# Nanobody mutations against a Portibacter RNA-binding protein

The target, an RNA-binding protein from Portibacter or possibly one domain of it: MPIKDILSNFIKQNKITPGYYNAKVQQIWEAKMGPSVNKHTRSVILSKDQLYIKVDSAPLKNEFMLSKDKIIALLNKELGSEIIKKIFIN

The starting nanobody: QVQLQESGGGLVQAGGSLRLSCAASGSTSGIFYMGWYRQAPGKQREFVAISFSASTDYAGSVKGRFTISRDNAKNTVYLQMNSLEPEDTAVYYCNVNVNFVQYWGQGTQVTVSA

Co-folded model of the target and the binder:
């Protein structure tokens, strides 16, 4: 059984869903978006299936608005499951 | 796999100009952004400029002097550096994000003499 499936089963069986995924998505964001994007990212918060991203850069906000579906798809791939369904950029 | 080739560095007197280039080749479908960082001796790497698909951003210390631009047909990002100061002396690194994967160039030296 692949390690991803083992971890997913562990999470489901131990009810470590909301806090685990919120922390995990923040780690993925930090690791994948690069120093410049992270410098302008104020917060990344996952609540249930909704991702809230605050940025302090109007150009970056506009870029994320154009890339919502791509961001969701890439983050879910890294999470190993279809967790994120909507994204809100403030 | 993405390969980055930087060029355009060199020695210039204060007040002068240089234009850096960084060409991306390989699996370049899905470039999210292209940008520039720099690292002076004994300092941490710092942000210089970034180009997204529709917008750009700059470090405060280079605003008004540096201009980032892209040629999307060539997958190439440029950094036009004007009014150079000795404090701009550093190795300049190209940074490209392709589908959440970070790529870095080998760096090109910029030296600004007083």
């Amino acid at each position: 059984m692949p390690i991803k499936d083992i971890l997913s089963n562990f999470i489901k069986q131990n009810k470590i869903t909301p806090g685990y995924y919120n922390a995990k998505v923040q780690q993925i964001w930090e690791a994948k978006m690069g120093p410049s994007v992270n410098k302008h990212t104020r917060s990344v918060i996952l609540s249930k299936d909704q991702l809230y991203i605050k940025v302090d850069s109007a150009p970056l906000k506009n870029e994320f608005m154009l890339s919502k579906d791509k961001i969701i798809a890439l983050l879910n791939k890294e999470l190993g499951s279809e967790i994120i369904k909507k994204i809100f950029i403030n | 796999q993405v390969q980055l080739q930087e060029s355009g560095g060199g020695l210039v007197q204060a007040g002068g100009s240089l234009r850096l280039s960084c060409a991306a080749s390989g699996s370049t479908s899905g470039i999210f952004y292209m940008g520039w960082y720099r690292q002076a001796p004994g300092k941490q790497r710092e942000f210089v400029a970034i180009s997204f698909s529709a917008s750009t951003d700059y470090a405060g210390s280079v605003k008004g002097r540096f201009t980032i631009s892209r040629d999307n047909a060539k997958n190439t990002v440029y950094l036009q550096m004007n009014s150079l100061e000795p404090e701009d002396t550093a190795v300049y690194y190209c940074n490209v994000n392709v589908n959440f994967v970070q790529y870095w160039g080998q760096g090109t030296q910029v030296t600004v003499s007083a």

The site is mostly helical, spanning target A31 to H40 and P59 to L74. At the start, the nanobody's F32 and F100 cover a largely hydrophobic surface around target M33, while Y33, N97 and Q102 hydrogen-bond to the backbone at target K32 and M33. CDR2 lies along target P59, L60 and E63, and framework residues meet target P35 and S36. Numbering runs sequentially along each chain and follows no antibody scheme.

Nothing here is measured: the structures are predicted, and each effect is judged by computation from the modelled interface. Each mutant is built on the best design so far, the baseline, and compared with it.

## 1. Y33R/F100M

Y33R/F100M comes out far behind in the prediction, with no reliable docking. In the baseline, Y33 of CDR1 hydrogen-bonds to the backbone of target M33 and leans on V37, while F100 of CDR3 lies against target K32, M33, I71, L74 and L75. Methionine stays hydrophobic whereas arginine brings a charge, but their effects cannot be separated here.

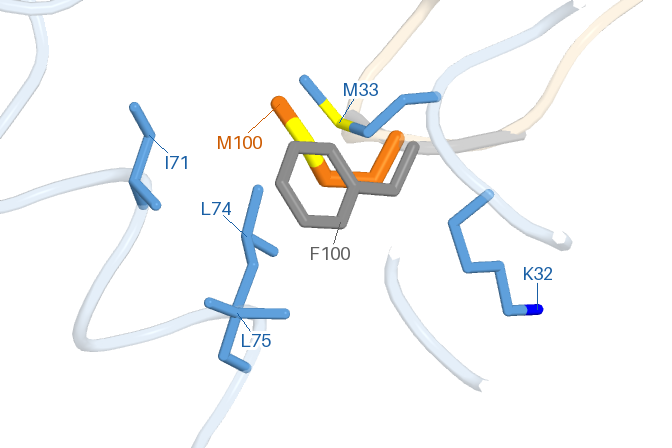
F100M laid onto the baseline pose near target M33, I71 and L74, with the old side chain gray, the new one orange and target residues blue. Throughout, dashed lines are the polar contacts of just the one model drawn; some don't hold up in repeat predictions, and the text doesn't count them.

## 2. F32T

F32T is predicted to impair binding. The CDR1 phenylalanine sits against target M33, E63 and F64, and with threonine the nanobody can no longer be placed with confidence. A small, polar side chain is plausibly a poor match for this mostly greasy surface.

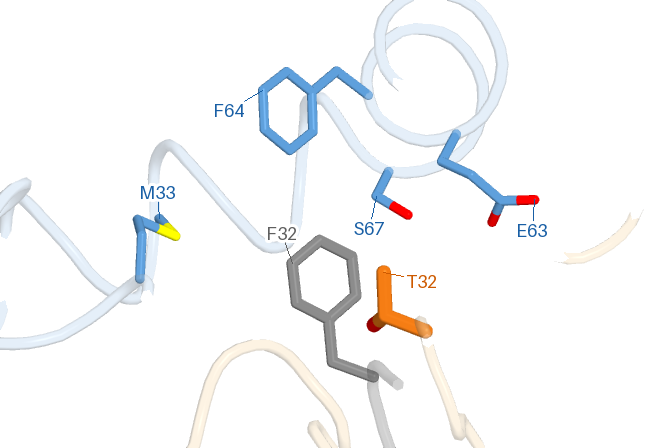
F32T beside target M33, E63 and F64.

## 3. I50V/S55G

This CDR2 pair comes out ahead in the prediction and becomes the baseline. I50 only grazes target S36, whereas the shorter valine settles against it. Glycine gives up the packing and hydrogen bond that S55 makes with target P59.

Nearby, the nanobody's Y33 and Y37 gain contacts with target S36 and F47 reaches target K39, though F100 leaves target I71. Trimming may let this face seat more closely, but neither mutation can be credited alone.

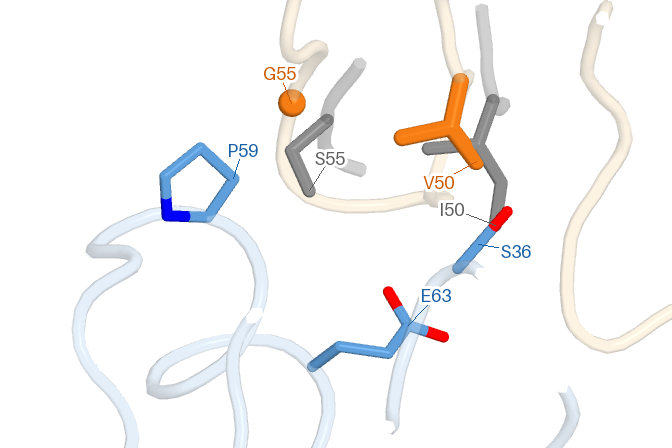
I50V and S55G with target S36, P59 and E63.

## 4. F52G

Predicted binding is badly impaired by F52G. The CDR2 ring rests on target L60 and E63, and without it no convincing complex emerges. Glycine removes the whole side chain and loosens the backbone, so lost packing and a floppier loop could both contribute.

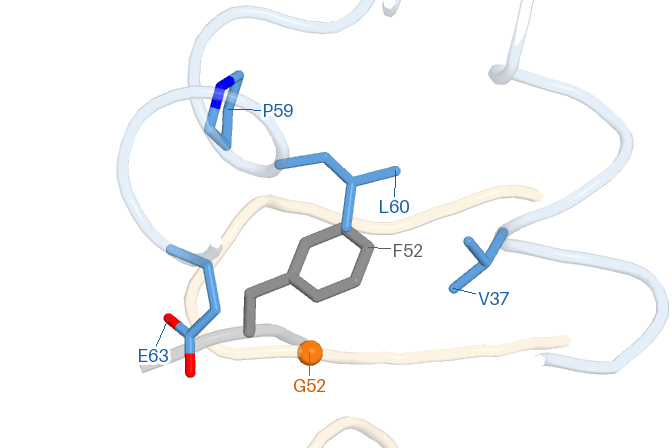
F52G near target V37, L60 and E63.

## 5. F100L

F100L falls behind the baseline in the prediction. Leucine keeps the contacts with target M33 and L74 but loses the one with K32, and the nanobody's F32 picks up target M33. Being hydrophobic is evidently not enough at position 100, where reach and shape probably matter too.

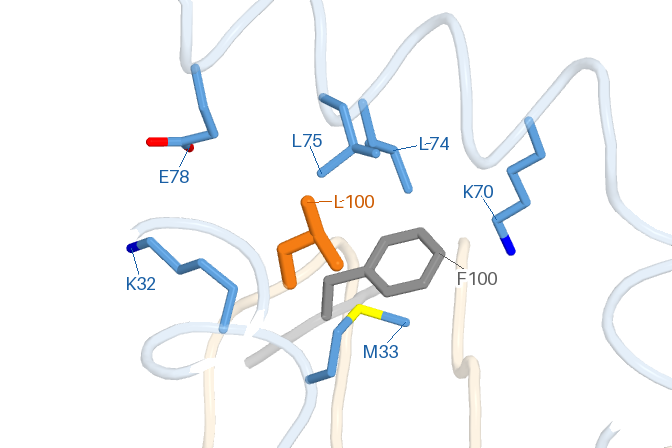
F100L with target K32, M33 and L74.

## 6. Y33Q/N97G

Binding is predicted to weaken with Y33Q/N97G. In the baseline, Y33 and the CDR3 residue N97 hydrogen-bond to the target backbone at K32 and M33. Glutamine only brushes target S36 and V37, and glycine makes no lasting contact.

The nanobody shifts, bringing F52 onto target S36 and H40 while S53 and A54 lose their backbone bonds to target E63. The original pair may hold the binder in register, though their separate shares are unknown.

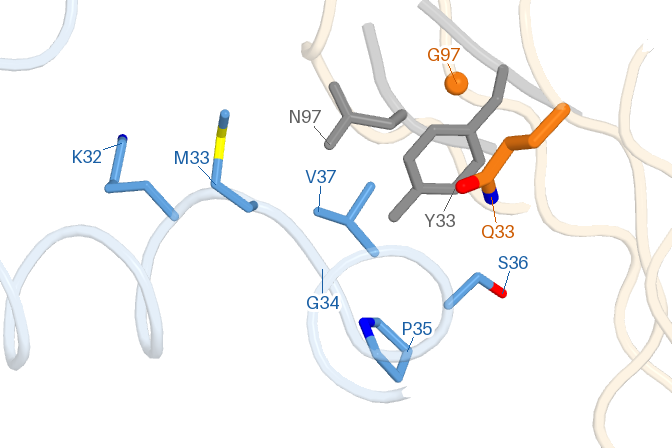
Y33Q and N97G along the target stretch from K32 to V37.

## 7. F32N/D57F

F32N/D57F lands far behind in the prediction and yields no trustworthy pose. Asparagine puts a polar amide where F32 meets target E63 and F64. In CDR2, phenylalanine removes the hydrogen bond from D57 to target H40 and sets a nonpolar ring near target K39. Both look chemically mismatched, and either could explain the loss.

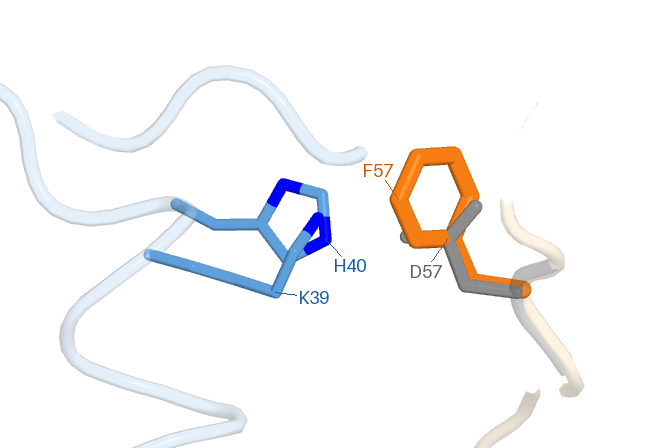
D57F laid onto the baseline pose beside target K39 and H40.

## 8. S53T

S53T leaves predicted binding essentially unchanged, so serine stays. Both residues hydrogen-bond to target E63 through backbone and side chain, and the mutant adds a contact between F100 and target K70. Threonine keeps the hydroxyl, and this CDR2 position seems to have room for its extra methyl.

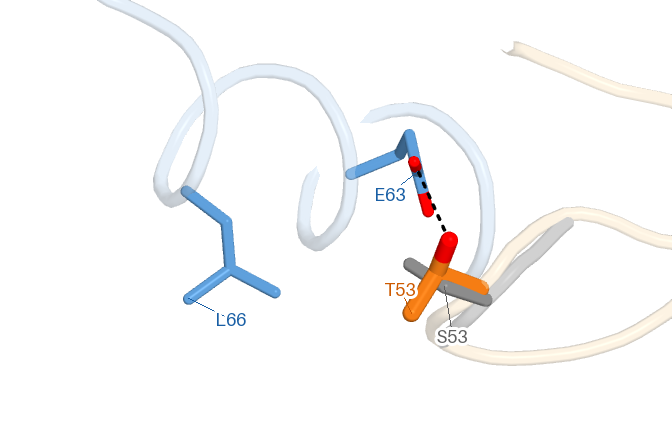
S53T next to target E63 and L66.

## 9. F100I

The prediction puts F100I far behind. Where phenylalanine covers target K32, M33 and L74, isoleucine gives no dependable docking. It fares worse than its isomer leucine, which suggests that a branch close to the backbone fits poorly here or disturbs CDR3.

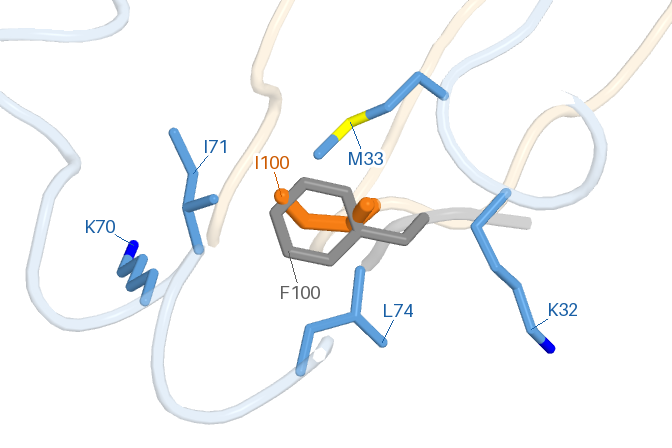
F100I near target K32, M33 and L74.

## 10. S53V/Q102H

Together these mutations are predicted to impair binding, and the pose becomes uncertain. Valine removes the hydroxyl that S53 offers target E63. Histidine puts a stiffer ring in CDR3, where Q102 lies over target G34 and P35. Since threonine, much like valine in shape, is tolerated at 53, Q102H is a reasonable but unproven suspect.

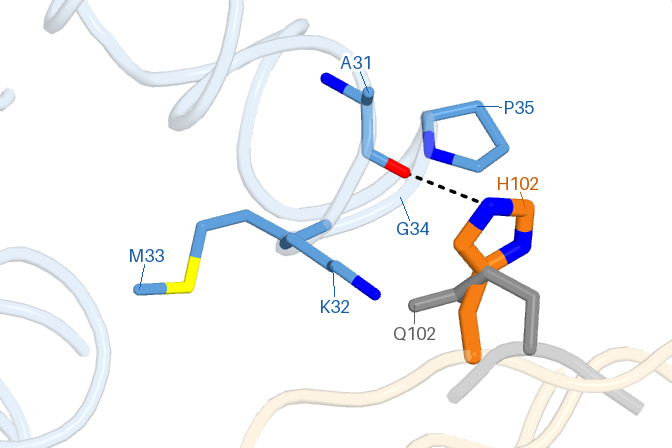
Q102H beside target K32, G34 and P35.

## 11. F100Y/Q102D

F100Y/Q102D comes out well behind in the prediction, with no credible placement on the target. Tyrosine adds a hydroxyl to the ring lying on target M33 and L74, while aspartate shortens and charges the side chain over target G34 and P35. Burying either polar group could be costly, and the pair does not tell us which matters more.

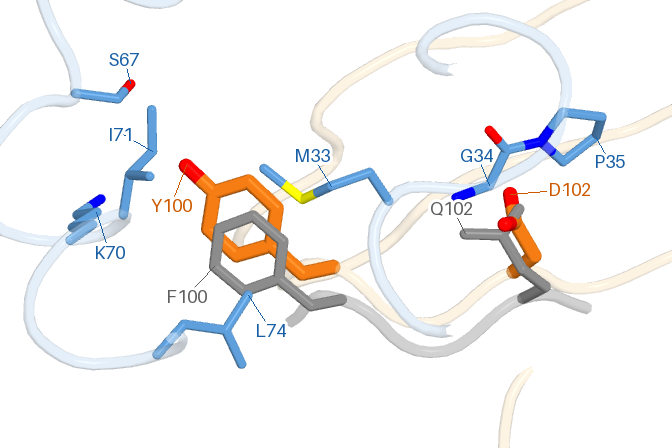
F100Y and Q102D with target M33, G34, P35 and L74.

## 12. S53I

With S53I the prediction is about level, and serine is again retained. Isoleucine keeps the backbone hydrogen bond to target E63 and replaces the side-chain bond with packing. The hydroxyl therefore looks dispensable, which strengthens the suspicion that histidine is the problem in S53V/Q102H.

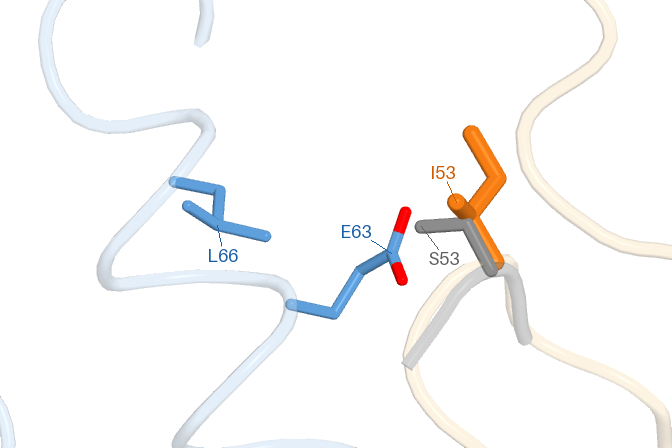
S53I next to target E63 and L66.

## 13. D57E

D57E is predicted to improve binding and joins the baseline. Aspartate hydrogen-bonds to target H40, whereas glutamate lies against target H40, S57 and P59 and hydrogen-bonds to that serine. The nanobody's F32 also gains target V37. With the charge unchanged, the benefit probably comes from the extra methylene, which lets the side chain span this edge of the site.

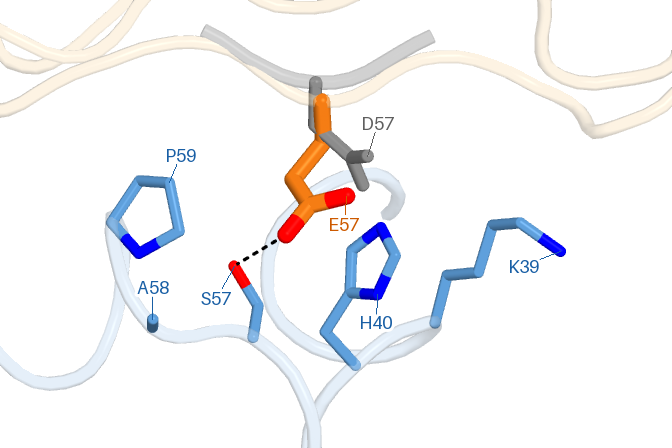
D57E among target K39, H40, S57 and P59.

## 14. G55L

G55L drops far behind in the prediction. Leucine does pack against target P59, which glycine hardly reaches, and a few other contacts form, including a hydrogen bond from E57 to target H40. However, F47 leaves target K39, A54 leaves target N62, and S53 loses its backbone bond to target E63. Bulk at 55 may wedge CDR2 out of position, or the turn may prefer glycine's backbone freedom.

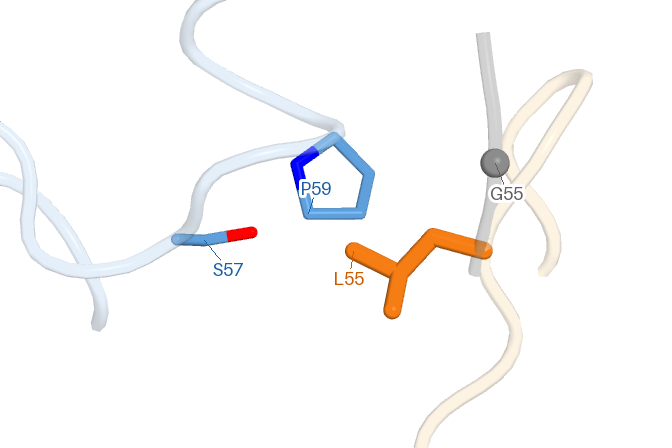
G55L beside target S57 and P59.

## 15. F32V/F100M

F32V/F100M comes out far ahead in the prediction and is the new baseline. F32 touches target V37, E63 and F64, of which valine keeps only E63. Methionine at 100 gives up target K32, keeps M33 and L74, and extends to F64 and I71. Plausibly the smaller valine makes room and the flexible, unbranched methionine fills it, though neither is tested alone.

Elsewhere, F52 gains target S36 and H40, and E57 forms a salt bridge with target K39. Hydrogen bonds are lost between S53 and target E63, and between Y37 and the backbone of target S36. Methionine's success here points toward arginine as the trouble in Y33R/F100M, although the background differs.

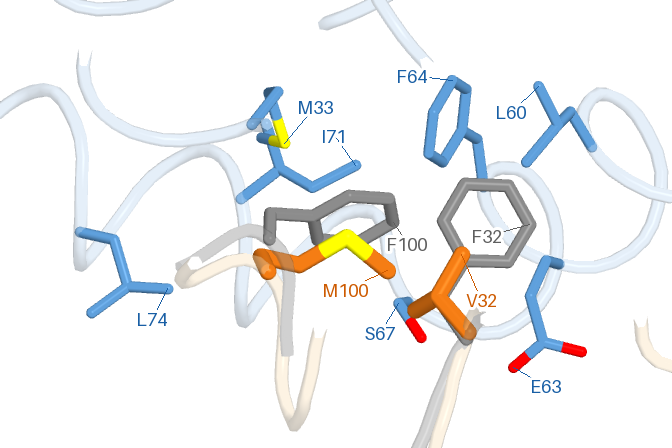
F32V and F100M, with the previous binder laid onto the new pose, near target M33, E63, F64, I71 and L74.

## 16. F52D/V101H

A large loss of binding is predicted for F52D/V101H, which has no reliable pose. F52 now sits against target S36, H40 and L60, whereas V101 in CDR3 only skims target K32. A carboxylate in place of that well-packed ring is the likelier cause, in line with F52G, but histidine may contribute.

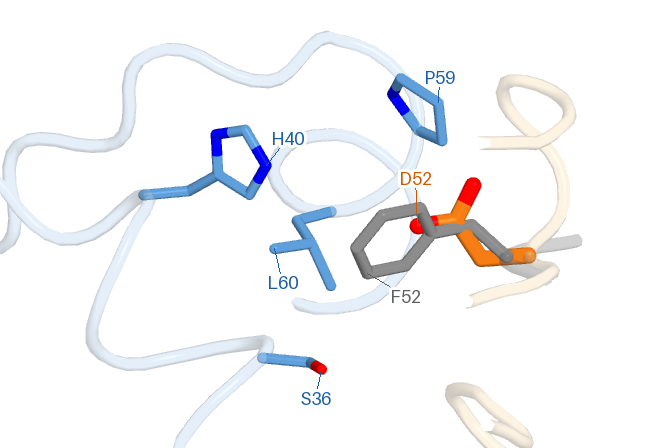
F52D laid onto the baseline pose near target S36, H40 and L60.

## 17. S53Y/N99D

This mutant trails far behind in the prediction and cannot be docked with confidence. S53 now makes only glancing contact with target P59 and E63, while N99 in CDR3 hydrogen-bonds to and lies against target K70. Aspartate might be expected to suit that lysine, so the contacts offer no clear explanation. Tyrosine may simply be too large for position 53.

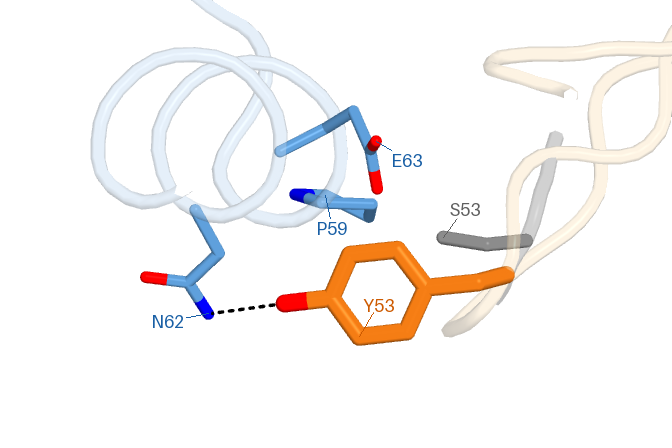
S53Y near target P59, N62 and E63.

## 18. V32P

V32P is predicted to impair binding severely. Valine's contact is just with target E63, yet proline leaves no convincing complex. Proline restricts the backbone and removes its amide hydrogen, so it may distort CDR1 right beside Y33 and its bond to target M33.

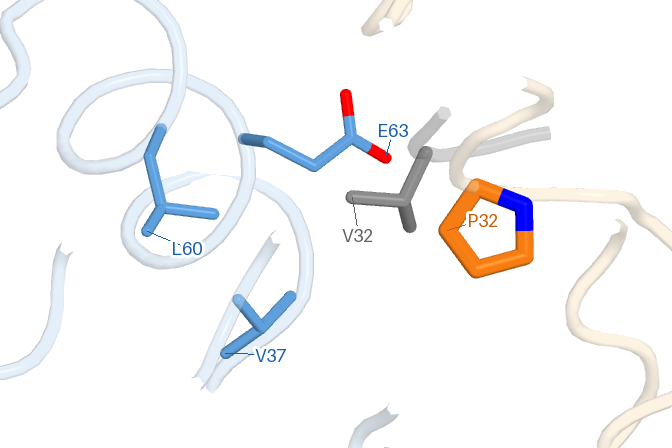
V32P near target V37, L60 and E63.

## The final design

The best design is mutant 15, which carries F32V/I50V/S55G/D57E/F100M. It comes out far ahead of the start in the prediction, with a confidently modelled interface.

Its sequence: QVQLQESGGGLVQAGGSLRLSCAASGSTSGIVYMGWYRQAPGKQREFVAVSFSAGTEYAGSVKGRFTISRDNAKNTVYLQMNSLEPEDTAVYYCNVNVNMVQYWGQGTQVTVSA

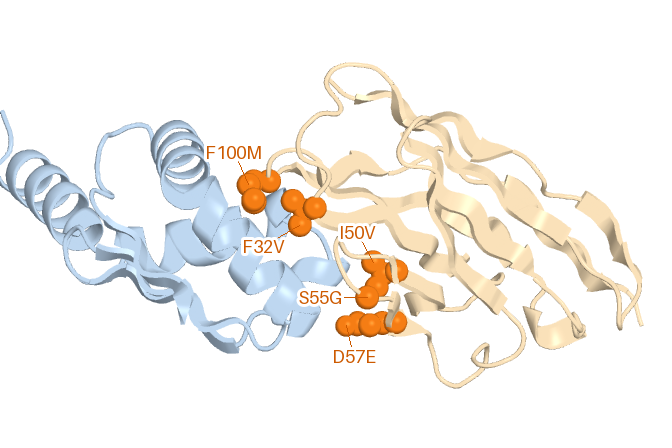
The final complex, with the target pale blue, the nanobody pale orange and side chains that differ from the start as orange spheres.

## What this target wants

The predictions favor hydrophobic cover for target M33, F64, I71 and L74, best supplied here by methionine at nanobody position 100 paired with valine at 32. They also favor phenylalanine at 52, against target S36, H40 and L60, and glutamate at 57, long enough to reach target K39 and H40. Small residues suit the face between these contacts, with valine at 50 and glycine at 55 favored as a pair.

In the final model, Y33, N97 and Q102 hydrogen-bond to the target backbone from A31 to M33, and N99 bonds to target K70. These are worth keeping, though each is mutated only alongside another position. Framework Y37 and W104, never varied, rest on target P35. Position 53 is more forgiving, accepting threonine or isoleucine in an earlier baseline.

The predictions argue against proline or small polar residues at 32, leucine or isoleucine at 100 while F32 is present, loss of the ring at 52, and bulk at 55.